The target is a DUF6471 domain-containing protein from Paraburkholderia caribensis.

Target sequence: MTKTSSSGNSSEYELTARLLLKKQLLEHKITYKELSARLARKGIQESPRTIAQKLMRGRFQMAFFLQCMRAIGVEKVTLQCVPIEEEEDGELVENQ

Starting nanobody, numbered sequentially along the chain: EVQLVESGGGLVQAGGSLRLSCVASGITSDDFYLAWYRQPPGNERDWVATIARRVKIYADSVKGRFTVSRDNAKNTLYLQMNSLEPEDTATYYCWDDENQIWGQGTLVTVSS

The predicted pose of the binder on its target:
């Protein structure tokens, strides 16, 4: 059994999505409270608690991600889709 | 009780390398959502790197020079710092996002 049930049942993709959005907030030193305020100025109602919950899940829609980027002033984002290692082929490696 | 203890800081010349350690005790989560921050003298604490499972992210200012890693058997988070610059001078802190706790910090001084 590989996944825990509490906060650890997120897939690698959900975790990566969470961290990609988190990185932008951390780089620009934007708290959830400040992000909430900026979104509100653009007519988007998201409380700081709701923002935290969306990041915790990592299942937010791409549209929400774009709203956040617009709110913090980011016009370009390069998404490096970090591969989950595909150890190929004949190798019987269940985990790394 | 979760506790974080950093070590490995010191004085190093520009261009040099240093490895910081953060020993985490009392953590029972399988996803060690841990991070490094740094606080330059007289400035705010800045995010440096985060690791969760195999996913690693870095601040743009350190990407390519710093590597975060961990040893789950030792409950230890590492920060390998290469090509150090004077601007990297700071107190480095370990942060546990789930429990919202900081370590005590370890001072890194990079001389020119």
């Amino acid at each position: 059994m590989t996944k825990t049930s509490s906060s650890g049942n997120s897939s690698e993709y959900e975790l990566t999505a969470r961290l990609l959005l988190k990185k932008q907030l951390l780089e620009h030193k934007i708290t959830y409270k400040e992000l909430s305020a900026r979104l509100a100025r653009k007519g988007i109602q998201e409380s700081p608690r709701t923002i935290a919950q969306k990041l915790m899940r990592g299942r937010f829609q791409m549209a929400f991600f774009l709203q956040c980027m617009r709110a913090i002033g980011v016009e370009k984002v390069t998404l490096q889709c970090v591969p989950i290692e595909e150890e190929e082929d004949g190798e019987l490696v269940e985990n790394q | 009780e979760v506790q974080l203890v950093e070590s490995g800081g010191g004085l190093v010349q520009a261009g040099g390398s240093l490895r910081l350690s953060c020993v985490a005790s009392g953590i029972t989560s399988d996803d060690f959502y841990l991070a490094w921050y740094r606080q330059p003298p007289g400035n705010e604490r800045d995010w440096v790197a985060t690791i969760a499972r195999r996913v690693k992210i870095y601040a743009d200012s350190v990407k390519g020079r710093f590597t975060v890693s961990r040893d789950n058997a030792k409950n230890t988070l590492y920060l390998q710092m290469n090509s150090l610059e004077p601007e990297d001078t700071a107190t480095y802190y370990c942060w546990d996002d789930e429990n919202q706790i900081w370590g005590q910090g370890t001072l890194v001084t990079v001389s020119s």

All structures and outcomes here come from computation, and none from experiment.

The first variant carries D30E in the binder's CDR1, where D30 has no stable contact with the target. Introducing D30E is predicted to leave binding about where it was. The pose shifts, but the longer acid finds no partner either, and the starting design remains the incumbent.

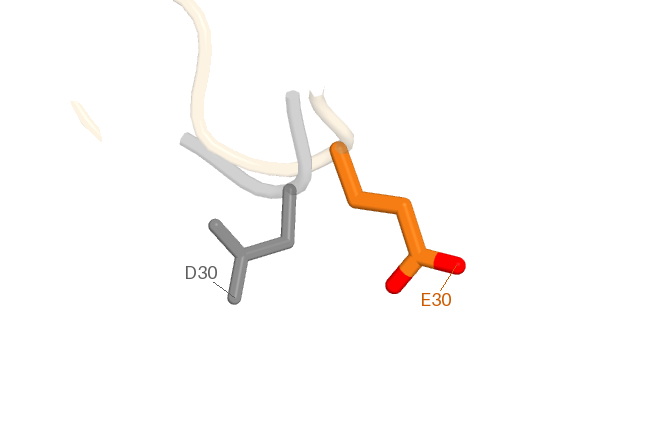
D30E, with the old binder laid onto the new pose, the old side chain gray and the new one orange; target residues, blue in close-ups, are too distant to appear. The close-ups each come from a single predicted structure, whose polar contacts are dashed; the text goes by what most predictions agree on, which may be fewer bonds.

Next, Y33W in CDR1 comes with I57L in CDR2. Y33 rests against target R18 and L19, and I57 against target L19 and K23. The variant's predicted affinity decreases. It cannot be placed reliably on the target, so neither the larger ring nor the altered branching can be singled out, and both are dropped.

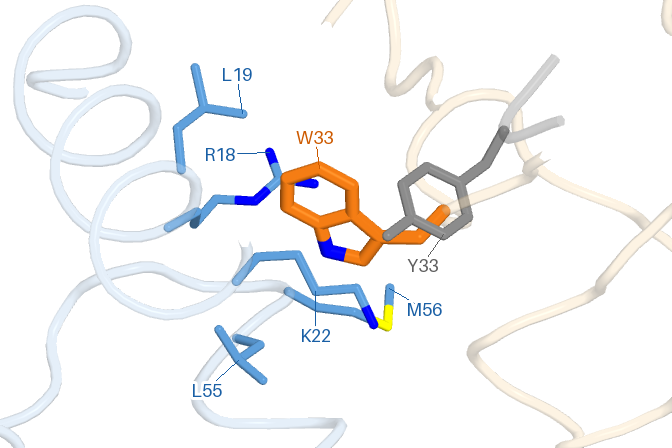
Y33W, with target R18, L19, K22, L55 and M56.

D30Y puts an aromatic ring in place of the binder's unengaged aspartate. For this change, modelled binding holds. Binder R53 gains a hydrogen bond to target S11, but Y30 has no lasting contact, which suggests that the position lies outside the interface. The incumbent stays.

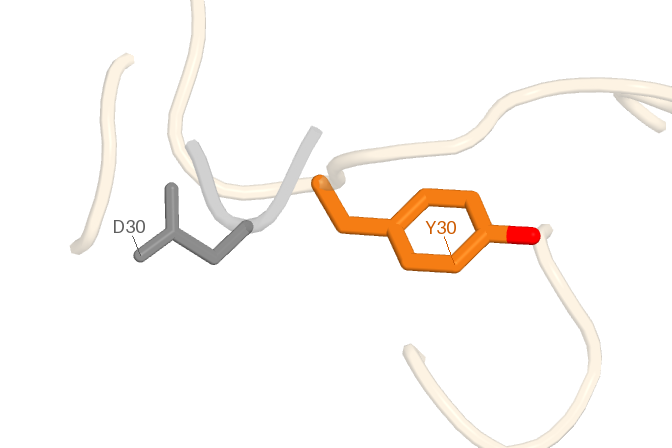
D30Y, with the old binder laid onto the new pose and no target residue near enough to draw.

Y33E replaces the ring lying against target R18 and L19 with an acid. Judged against the incumbent, this variant's predicted hold is firmer. E33 forms salt bridges with target R18 and K22 and also lies against that lysine. A carboxylate probably suits these positive charges, a helical turn apart, better than tyrosine does. Y33E is carried forward.

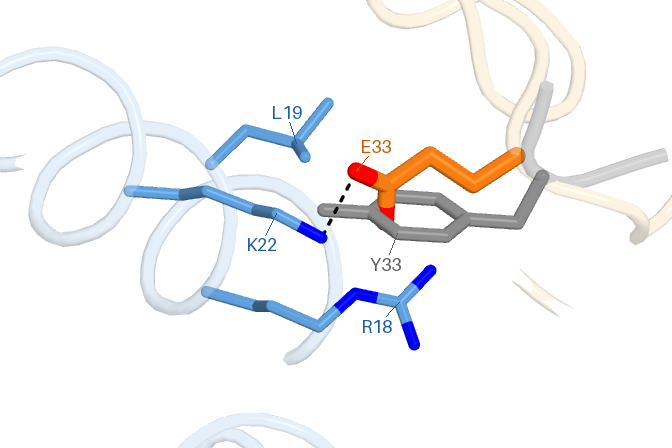
Y33E, with target R18, L19 and K22.

Y58W enlarges a CDR2 residue whose backbone hydrogen-bonds to target K23. As I read the prediction, it is a non-event for binding. W58 makes the same bond, which needs no particular side chain, and the incumbent keeps Y58.

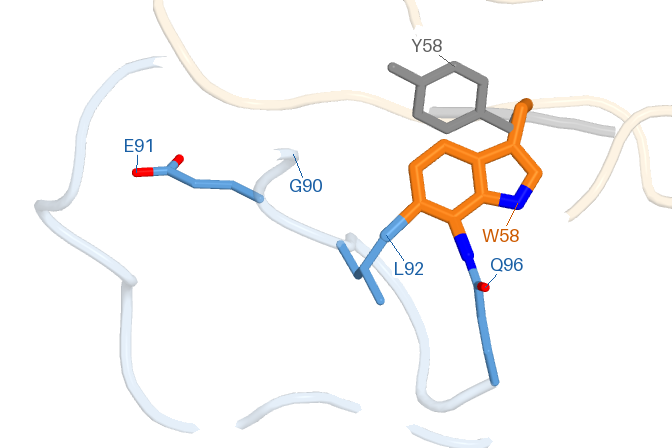
Y58W, with target G90, E91, L92 and Q96.

A52V adds bulk to a small CDR2 residue that touches target L15. Introducing it into the binder raises the computed affinity. V52 reaches both L15 and L19 of the target, while binder T50, V55 and I57 gain contacts with target L19, E12 and L20, respectively. Valine likely fills space beside the leucines and helps the loop settle along the helix. This variant becomes the incumbent.

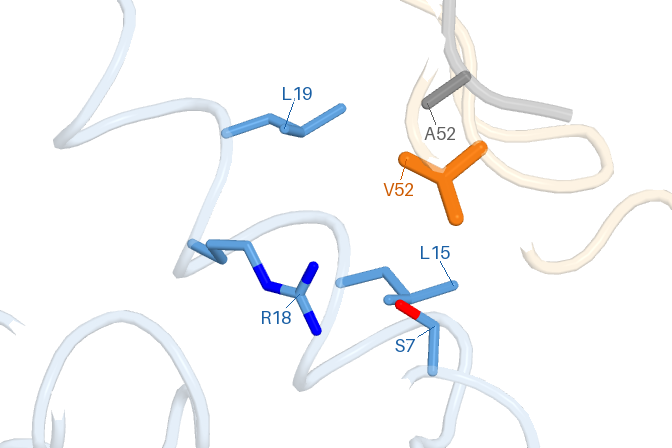
A52V, with target S7, L15, R18 and L19.

F32L removes a CDR1 ring that lies along target K3, T4 and S5. Introducing F32L is expected to leave binding intact. L32 has no persistent contact, so the ring's grip on the target's N-terminal stretch seems to be worth little. The change is not adopted.

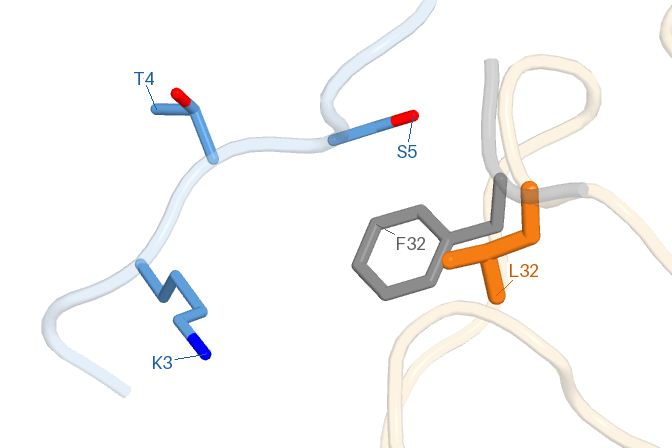
F32L, with target K3, T4 and S5.

D31L and D97S remove acids from CDR1 and CDR3. D31 makes backbone hydrogen bonds to target S5 and S7 and touches S7 and G8, while D97 forms a salt bridge with target K22. The variant's modelled affinity decreases. L31 disengages, S97 only grazes K22, and the contacts that binder T50, V55 and I57 gained with A52V disappear. The lost charge pair is a plausible cause, though the changes are not tested separately. Neither is kept.

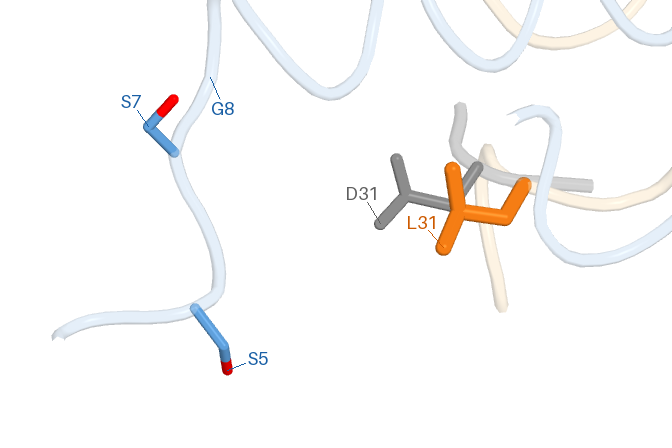
D31L, with target S5, S7 and G8.

V52T swaps a methyl for a hydroxyl on the side chain touching target L15 and L19. Here, predicted binding worsens sharply. T52 retains only L15, the pose shifts, and binder E33, T50 and V55 lose their packing against target K22, L19 and E12, respectively. Threonine is close to valine in shape, so the likely problem is a polar group on a hydrophobic patch. V52 stays.

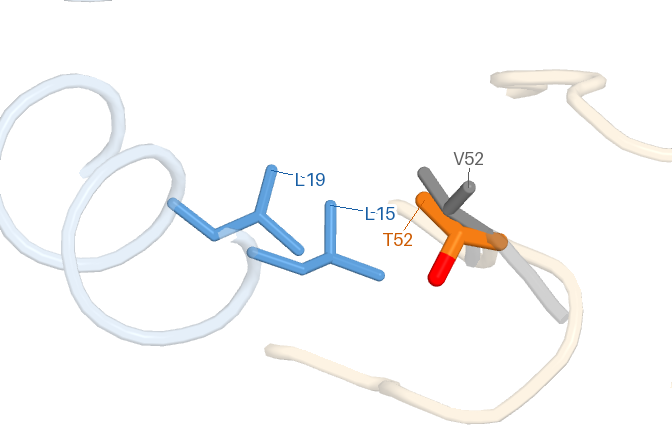
V52T, with target L15 and L19 and the old binder laid onto the new pose.

D31H alters the binder residue that sits against target S7 and G8 and bonds through its backbone to S5 and S7. Against the incumbent, the computed hold is neither firmer nor looser. H31 keeps the packing without the hydrogen bonds, suggesting that neither those bonds nor the charge is essential. The incumbent is unchanged.

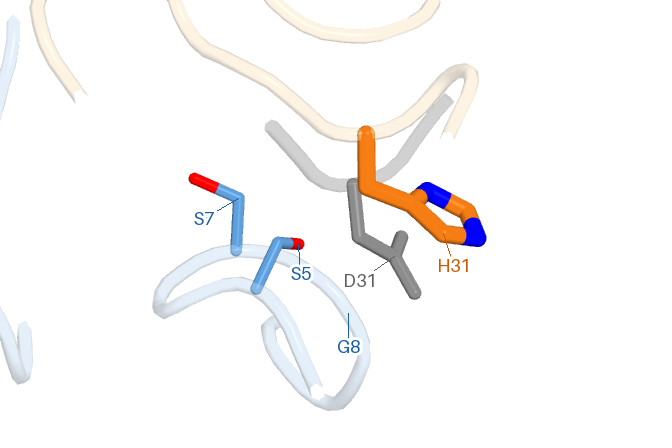
D31H, with target S5, S7 and G8.

I57W brings a large aromatic side chain to where isoleucine meets target L19, L20 and K23. The way I see it, this is a predicted loss for binding. W57 keeps those partners and adds target Q80, which also hydrogen-bonds to the backbone of binder K56. However, binder V55 loses target L15 and T16, and binder E33 no longer lies against target K22. The indole may be too bulky for the surrounding interface to stay seated, and it is dropped.

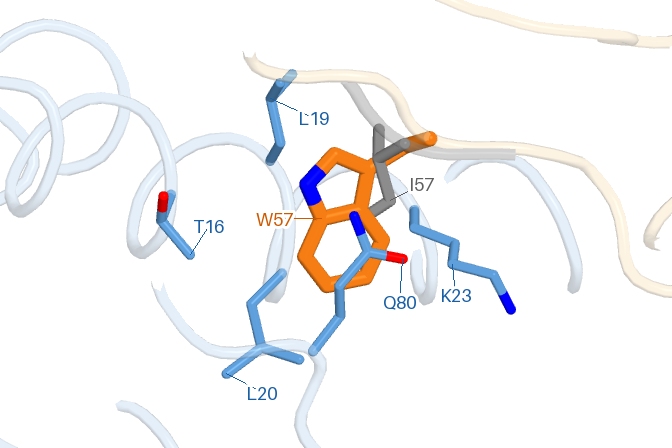
I57W, with target T16, L19, L20, K23 and Q80.

D31V and I57F come together, replacing the aspartate beside target S5, S7 and G8 and the isoleucine against target L19, L20 and K23. Introducing the pair raises the binder's predicted affinity. V31 keeps the packing and the backbone bond to S5. F57 adds target T16 and Q80 to isoleucine's partners, and the backbone of binder K56 bonds to Q80, though binder V55 loses T16. A phenyl ring may cover this surface with less crowding than an indole, but the credit belongs to the pair. Both are carried forward.

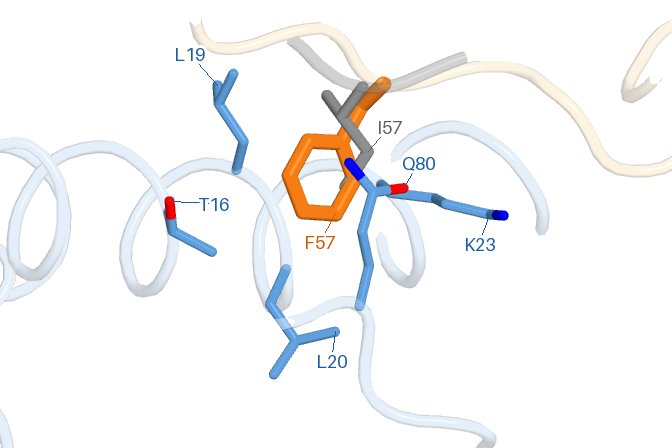
I57F, with target T16, L19, L20, K23 and Q80.

E33Y restores the original tyrosine in place of the acid paired with target R18 and K22. Introducing it is predicted to lower binding greatly. No dependable pose emerges, so there are no new contacts to read, but the result fits the earlier inference that these basic residues favor an acid. E33 stays.

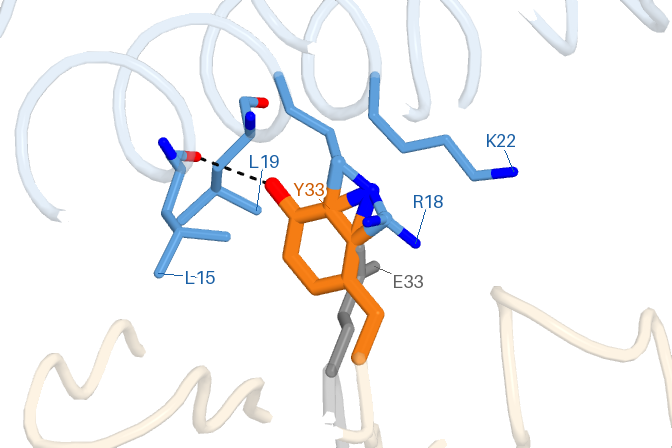
E33Y, with target L15, R18, L19 and K22.

V31G is combined with F57Y. V31 touches target S7 and G8 and bonds to S5, while F57 covers target T16, L19, L20, K23 and Q80. The variant's computed affinity falls steeply. G31 keeps only the backbone bond. Y57 retains the ring's contacts and adds a hydrogen bond to the Q80 backbone, and binder V55 trades target E12 for L19. Glycine's flexibility or the cost of burying a hydroxyl could be responsible. The added bond does not rescue the pair, and both are discarded.

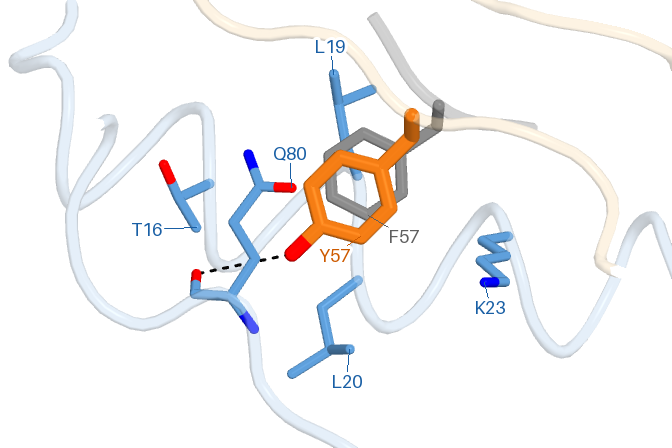
F57Y, with target T16, L19, L20, K23 and Q80.

R54G removes a CDR2 side chain that lies against target E12 and forms a salt bridge with it. With this change, modelled binding becomes far worse. The variant's placement on the target is uncertain, but losing the charge pair and loosening the loop could both contribute. R54 is retained.

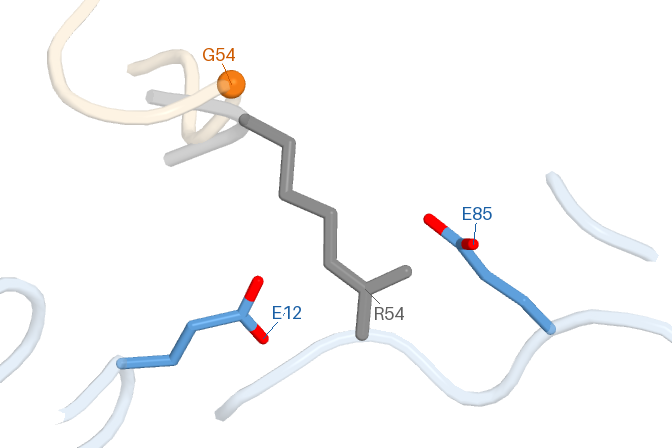
R54G, laid onto the earlier design's pose, with target E12 and E85.

F32T puts a small polar residue in place of the ring, which in this incumbent touches target S5. Judged against the incumbent, the predicted hold is much the same. T32 only brushes S5, and binder E44 loses its salt bridge to target K29, so neither contact appears critical. The change is not adopted.

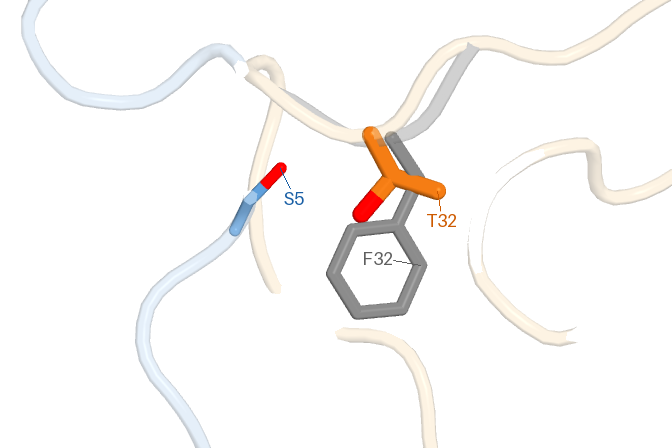
F32T, with target S5.

F57L exchanges the ring spanning target T16, L19, L20, K23 and Q80 for a smaller aliphatic side chain. I read it as a large loss in predicted binding. L57 no longer reaches T16 or Q80, binder K56 loses its backbone bond to Q80, and binder E98 parts from target S5. Because this change comes alone, it supports a role for phenylalanine itself, probably through its reach. F57 stays.

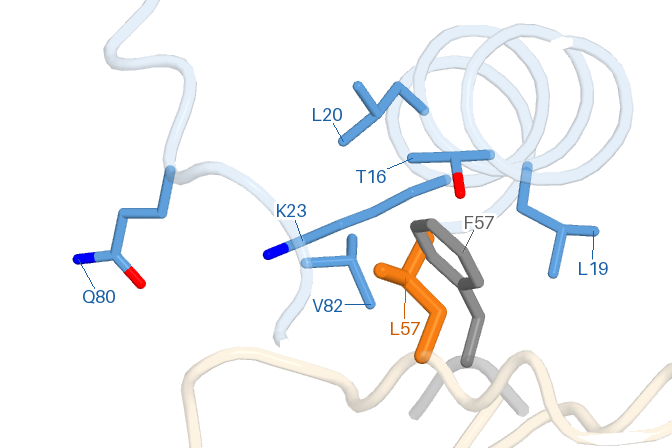
F57L, with target T16, L19, L20, K23, Q80 and V82.

The best design carries D31V, Y33E, A52V and I57F. Its interface is modelled with confidence, and it is predicted to bind far better than the starting nanobody.

Final sequence: EVQLVESGGGLVQAGGSLRLSCVASGITSDVFELAWYRQPPGNERDWVATIVRRVKFYADSVKGRFTVSRDNAKNTLYLQMNSLEPEDTATYYCWDDENQIWGQGTLVTVSS

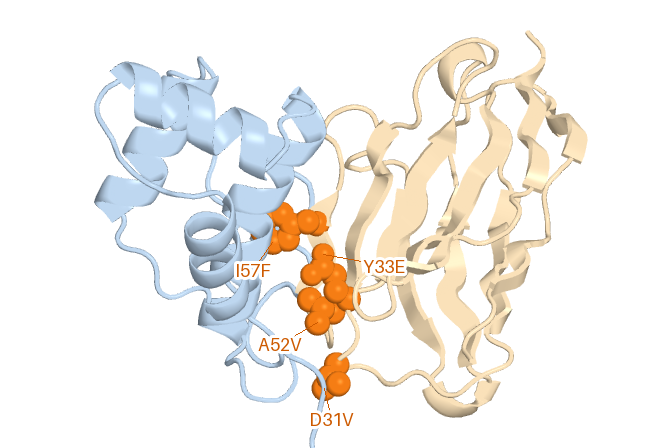
The final complex, with the target pale blue, the binder pale orange and the side chains that differ from the start as orange spheres.

Against this target, the predictions favor hydrophobic coverage of its helical L15, L19 and L20, with complementary charges around them. In the binder, that means a small, nonpolar valine at 52 and a phenylalanine at 57, which extends to target T16 and Q80. It also means glutamate at 33 facing target R18 and K22, and arginine at 54 facing target E12. Binder D97, also paired with K22, is probably worth keeping, although it is never changed alone. The framework contacts of binder D46, W47 and D60 are present in both the starting and final designs but are untested.

Binder positions 30, 32 and 58 tolerate the changes tried without predicted gain. Position 31 accepts histidine, and valine alongside F57, while leucine and glycine there appear only in pairs that fare worse. The predictions argue against an aromatic residue at 33, polar threonine at 52, glycine at 54, and either the shorter leucine or the bulkier tryptophan at 57.